Substitutions in a nanobody designed against an Aquimarina T9SS protein

The target is the T9SS type A sorting domain-containing protein of Aquimarina sp. RZ0, possibly a single domain of it.

Target sequence: MLMFVLYIIDNNDTFDGINIYPNPIISTISISLEEINDSSVQIMNIIGNVIIDKKMESKMTHIDLQDMPKGMYLMRIRSNNKTVIKKVIKE

Starting nanobody, numbered sequentially along the chain: QVQLVESGGGSVQAGGSLRLSCAASGYTDGVIQMGWFRQAPGKEREGVAALIPVFDITYYADSVKGRFTVSLDNAKNTVYLQMNSLKPEDTALYYCAASETPSGGVPPPETVNYWGQGTQVTVSA

All structures and binding effects described here are computed predictions, not measurements.

The first variant combines Gly30→Asp in the nanobody's CDR1 with Ile57→Lys in CDR2. Gly30 grazes target Arg76, Thr83 and Ile85, and Ile57 grazes target Met72. The variant ranks about level with the start, which remains the working design. Asp30 forms salt bridges with target Arg76 and Arg78, but binder Glu100 loses its own bridge to Arg78, so gain and loss may cancel.

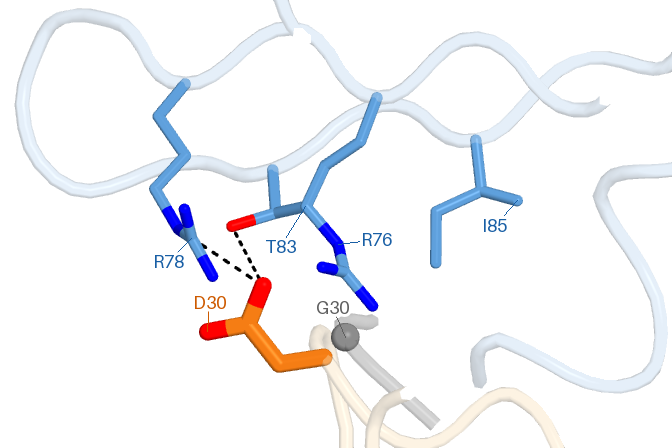
Gly30→Asp near target Arg76, Arg78 and Thr83, with the old side chain gray, the new one orange and target residues blue. Throughout, dashed lines are the polar contacts of just the one model drawn; the text follows the consensus of the predictions, so the two can differ.

Phe55→Trp enlarges a CDR2 side chain lying against target Ile46, Met72, Tyr73, Leu74 and Lys87. The modelled interaction gets weaker, and Phe55 stays. Tryptophan keeps these neighbors and adds a hydrogen bond to the Tyr73 backbone, so the contacts do not explain the decline; its bulk may fit poorly.

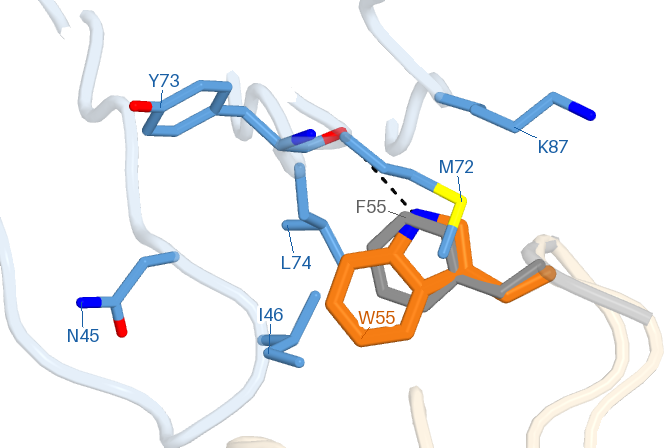
Phe55→Trp beside target Ile46, Met72, Tyr73, Leu74 and Lys87.

Tyr27→Val in CDR1 comes with Val54→Leu in CDR2. Tyr27 has no lasting target contact, whereas Val54 rests on target Leu74, Ile85, Lys86 and Lys87. The ranking hardly moves, and neither substitution is kept. Leu54 retains only the two lysines, suggesting some latitude at this position.

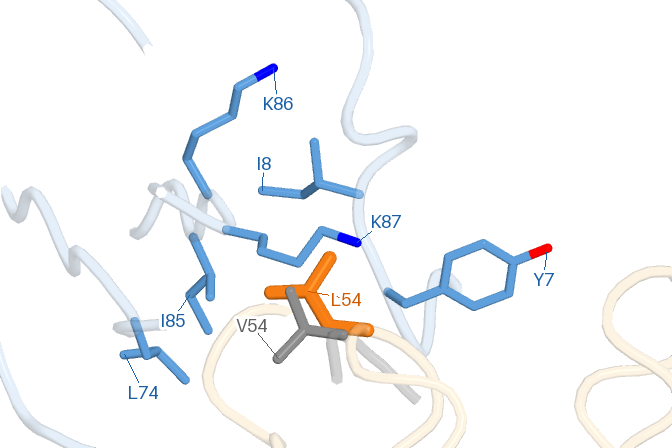
Val54→Leu near target Leu74, Ile85, Lys86 and Lys87.

Val54→Gln alters the same contact, alongside Met34→Trp at a CDR1 position that does not engage the target. By the model, binding is about as likely as before, and the working design stands. In a shifted pose, Gln54 packs against target Leu74 and Ile85 and hydrogen-bonds to the Ile85 backbone, perhaps offsetting the lost lysine contacts.

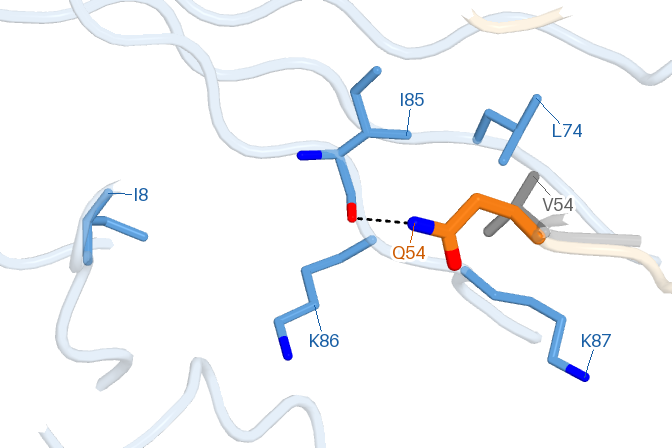
Val54→Gln near target Leu74, Ile85, Lys86 and Lys87.

Tyr27→His is paired with Ser103→Glu, in CDR3, where serine brushes target Ile46 and Ile47. The modelled interaction is essentially unchanged, and the pair is set aside. The pose shifts and binder Glu100 loses its salt bridge, while neither new side chain finds a firm partner.

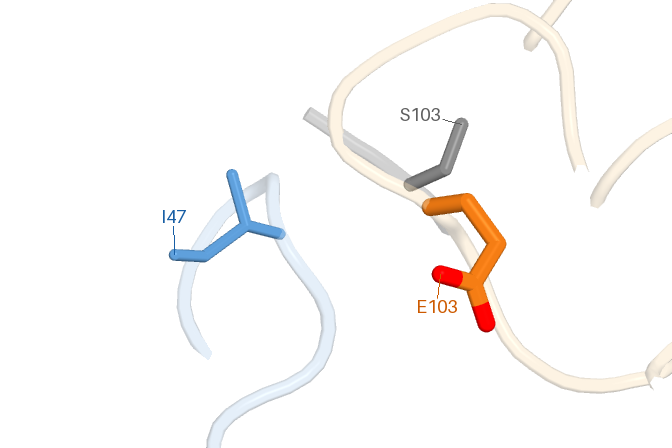
Ser103→Glu beside target Ile47.

Val54→Tyr and Ile57→Pro together alter CDR2, replacing the valine on target Leu74 and Ile85 to Lys87 and the isoleucine near target Met72. This variant is far less likely to bind, by the model, and is dropped. It cannot be placed reliably on the target. The large ring may crowd the site, or proline may distort the loop.

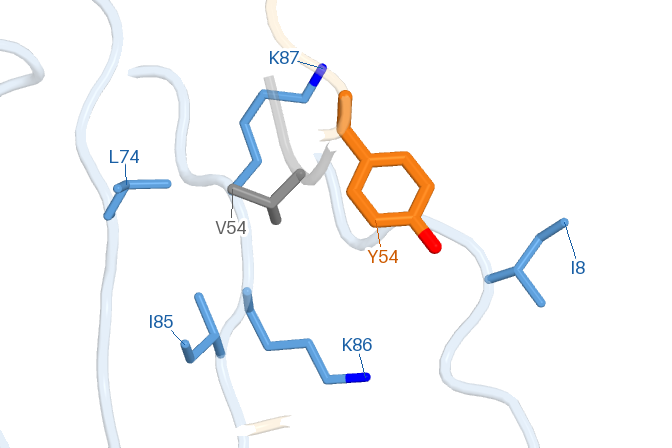
Val54→Tyr with target Leu74, Ile85, Lys86 and Lys87.

Thr28→Met replaces a CDR1 residue touching target Phe4, while Ser103→Ile replaces the serine near target Ile46 and Ile47. The variant ranks lower and is not retained. Its binding position is uncertain, leaving no dependable contacts to explain the loss.

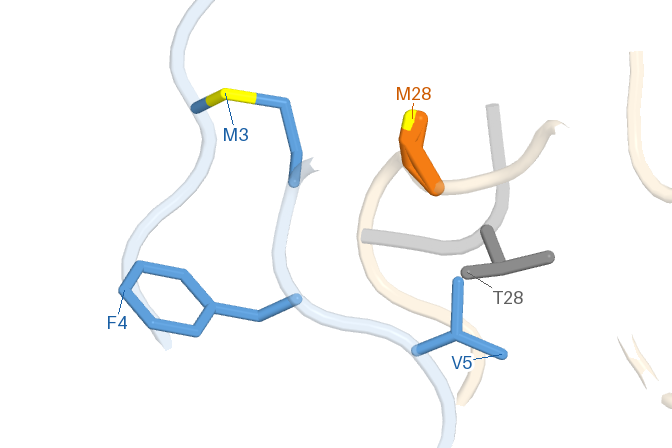
Thr28→Met with target Met3, Phe4 and Val5.

Ile57→Leu is combined with Gly104→Thr in CDR3. The original residues lightly touch target Met72 and the target's Ile46–Ile47 loop, respectively. The modelled interaction weakens, so both originals stay. Leu57 loses touch with the target, while Thr104 packs against both isoleucines. The extra packing may cost a backbone shape that glycine adopts easily, though either substitution could be responsible.

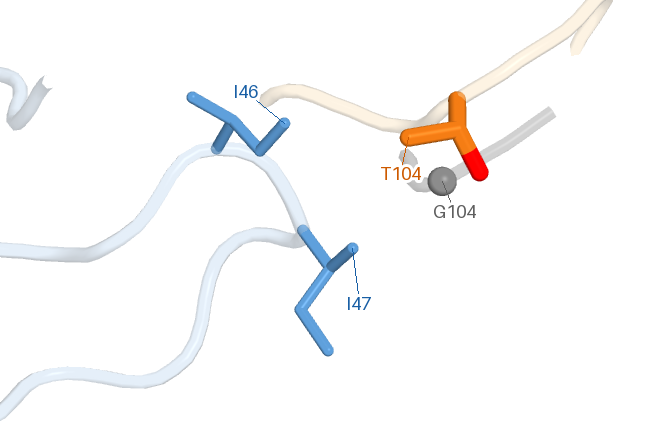
Gly104→Thr beside target Ile46 and Ile47.

Gly30→Asp, at the glycine near target Arg76, Thr83 and Ile85, now accompanies Glu100→Thr in CDR3. Glu100 has a salt bridge to target Arg78 and a backbone hydrogen bond to target Arg76. The variant ranks higher and becomes the working design. Asp30 bridges both arginines, Thr100 preserves the backbone bond, and binder Tyr27 gains a hydrogen bond to the target Asn81 backbone. Comparison with the first variant suggests that one well-placed carboxylate serves these arginines better than two competing ones, although that variant also carried Lys57.

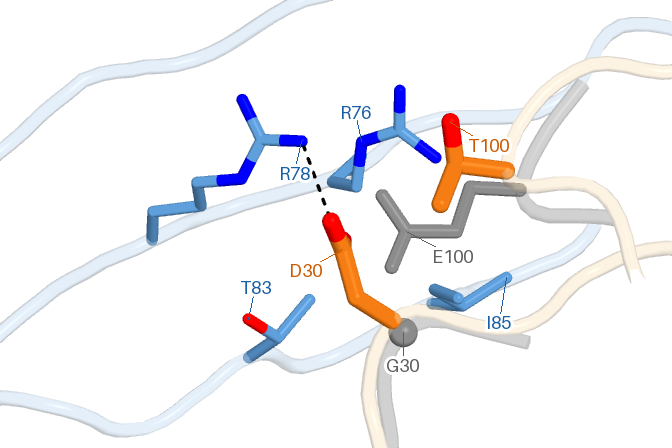
Gly30→Asp and Glu100→Thr near target Arg76, Arg78 and Thr83.

Thr28→Ile and Thr101→Leu exchange two threonines for hydrophobic residues. In the working design, Thr28 has no persistent target contact and Thr101, in CDR3, just reaches target Arg76. The modelled interaction gets stronger, and both are carried forward. Leu101 and binder Ile32 now pack against target Met44, and binder Asp30 adds hydrogen bonds to target Arg76 and Thr83. Covering the nonpolar methionine is a plausible benefit, but an indirect contribution from Ile28, which makes no steady contact, cannot be excluded.

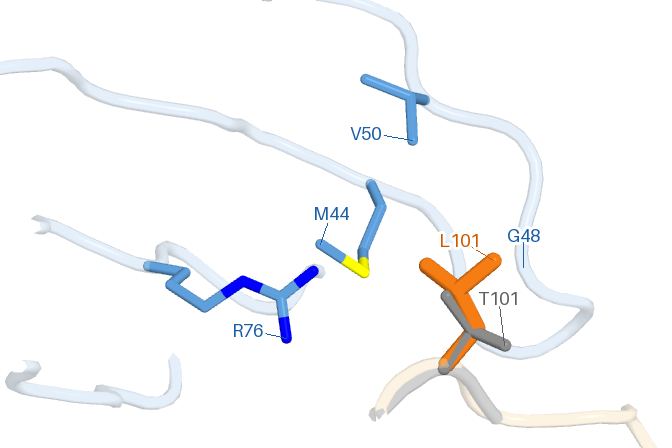
Thr101→Leu near target Met44, Gly48, Val50 and Arg76.

Tyr27→Met and Gly104→Pro replace two residues that now make hydrogen bonds, Tyr27 to target Thr83 and Gly104, backbone to backbone, to target Ile46. Binding becomes less likely, by the model, and the pair is discarded. Both bonds disappear, though Pro104 touches target Ile47. Proline lacks an amide hydrogen and restricts the backbone, which may contribute.

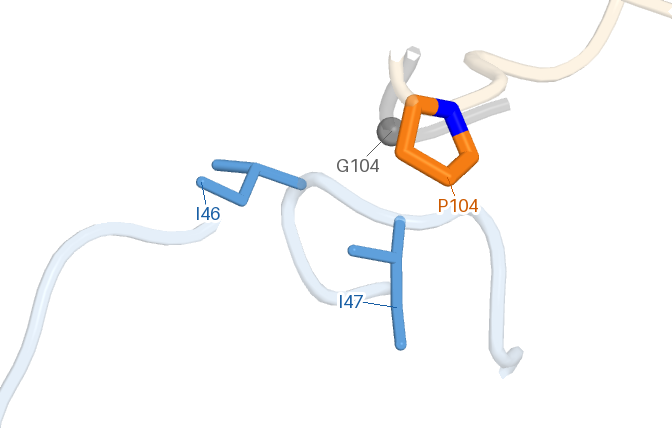
Gly104→Pro beside target Ile46 and Ile47.

Tyr27→Thr accompanies Asp30→Lys. Both original residues hydrogen-bond to target Thr83, and Asp30 also pairs with target Arg76 and Arg78. The variant ranks far lower and is not adopted. Thr27 makes no steady contact and Lys30 touches only Thr83. The pose shifts, costing contacts with target Met44 and Ile46. A positive charge facing two arginines is the likeliest cause, though it is not tested alone.

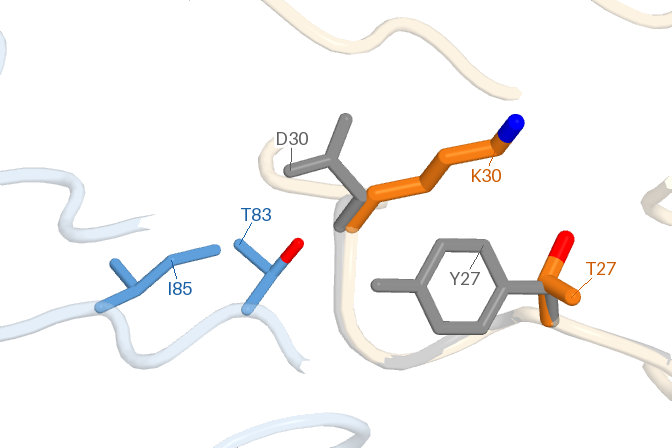
Asp30→Lys and Tyr27→Thr with target Thr83 and Ile85, the earlier binder superimposed on the new pose.

Tyr59→Phe removes a hydroxyl from a CDR2 residue grazing target Ile46, and Ser103→Ile changes the serine beside target Ile46 and Ile47. The modelled interaction gets much weaker, and the working design is retained. Neither new residue gains a contact. Binder Ile32 and Leu101 leave target Met44, and binder Gly104 loses its backbone bond, suggesting that CDR3 is less well seated.

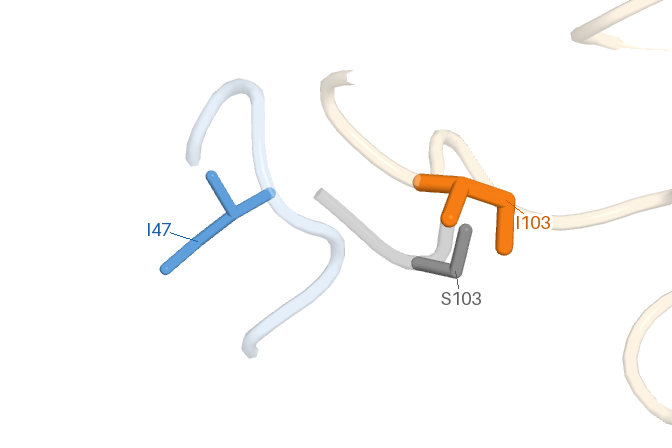
Ser103→Ile beside target Ile47.

Phe55→Leu, made alone, shrinks the side chain against target Ile46, Met72, Tyr73, Leu74 and Lys87. This variant is more likely to bind, by the model, and becomes the working design. Leucine keeps every neighbor but Tyr73. Together with the tryptophan result, this suggests that the largely nonpolar patch accommodates a compact aliphatic group better than a ring.

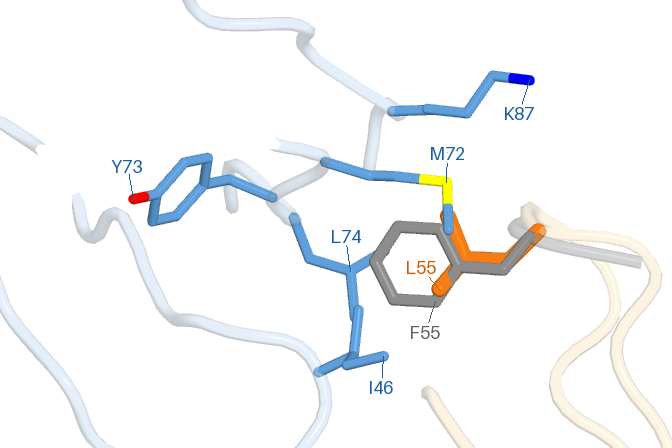
Phe55→Leu beside target Ile46, Met72, Tyr73, Leu74 and Lys87.

Leu55→Arg puts a charge where leucine meets target Ile46, Met72, Leu74 and Lys87. The ranking falls steeply, and leucine stays. No dependable binding position emerges. Arginine is probably too long and polar for this patch, and Lys87 may repel it.

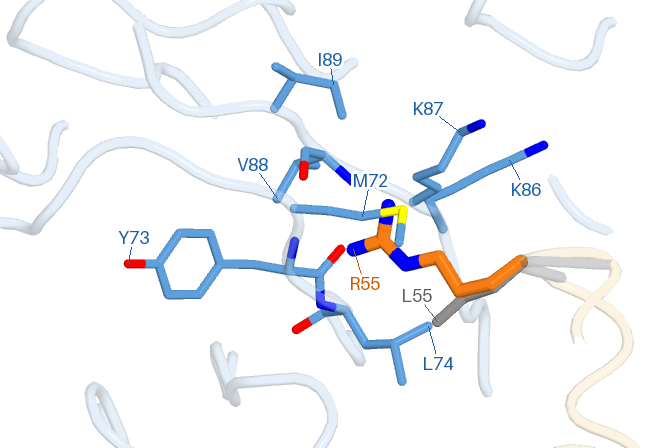
Leu55→Arg with target Met72, Tyr73, Leu74 and Lys87, the variant superimposed on the earlier design's pose.

Leu55→Asn offers the same four target residues a neutral, polar side chain of similar size. The modelled interaction is much weaker, and leucine is again kept. Asn55 touches only target Met72 and Lys87, and binder Ile32 and Val54 also lose target Leu74. Hydrophobic character, as well as size, appears to matter here.

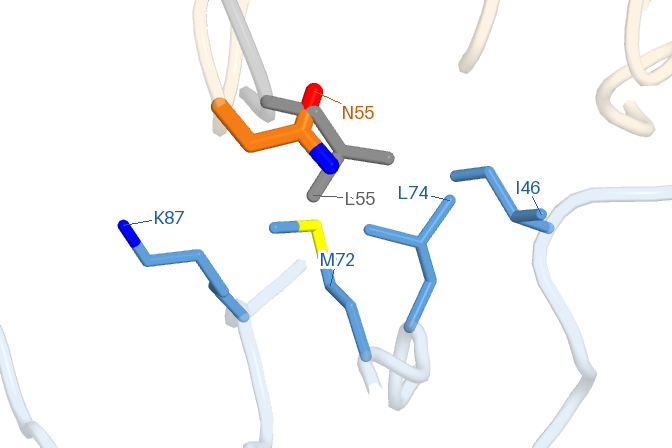
Leu55→Asn beside target Ile46, Met72, Leu74 and Lys87.

Asp30→Thr and Tyr59→Phe replace the aspartate paired with target Arg76 and Arg78 and the tyrosine near target Ile46. The variant ranks lower and is not kept. Thr30 makes only a hydrogen bond to Arg78, and Phe59 has no stable contact. Losing the salt bridges probably matters, but Phe59 also appeared in an earlier lower-ranking variant and may share responsibility.

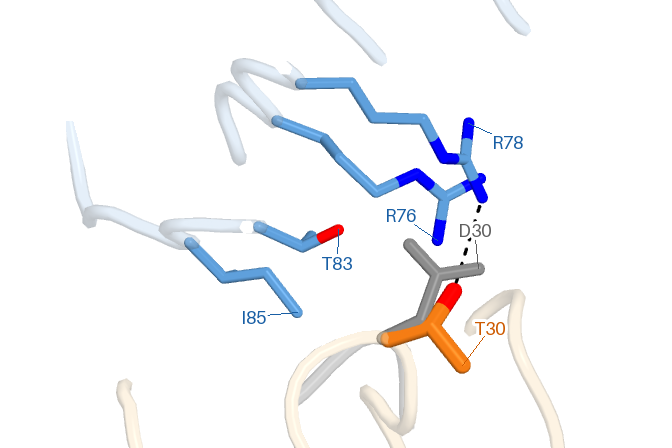
Asp30→Thr near target Arg76, Arg78, Thr83 and Ile85.

The best design overall carries Thr28→Ile, Gly30→Asp, Phe55→Leu, Glu100→Thr and Thr101→Leu. It ranks far higher than the start, and its interface is predicted with confidence.

Final nanobody: QVQLVESGGGSVQAGGSLRLSCAASGYIDDVIQMGWFRQAPGKEREGVAALIPVLDITYYADSVKGRFTVSLDNAKNTVYLQMNSLKPEDTALYYCAASTLPSGGVPPPETVNYWGQGTQVTVSA

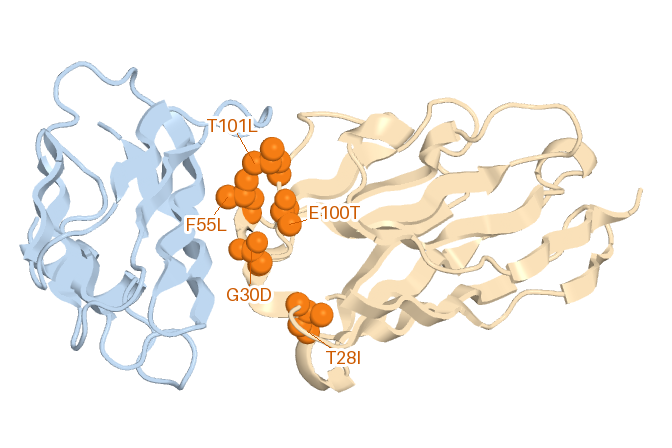
The final complex, with the target pale blue, the nanobody pale orange and side chains that differ from the start as orange spheres.

Against this target, the predictions favor hydrophobic packing on Met44, Ile46, Met72, Leu74 and Ile85, supplied by binder Ile32, Val54, Leu55, Leu101 and Pro102. The clearest preference is at binder position 55, where leucine outranks both aromatic residues tried and arginine or asparagine ranks far lower. Position 54 appears to tolerate leucine or glutamine, without gain.

Target Arg76 and Arg78 appear best served by an aspartate at binder position 30, with a neutral threonine at 100 that keeps the backbone bond to Arg76. The predictions also favor glycine at binder position 104, whose backbone pairs with target Ile46. On the less certain evidence of paired substitutions, they disfavor lysine or threonine at 30, proline or threonine at 104, isoleucine at 103, phenylalanine at 59, and tyrosine at 54 together with proline at 57.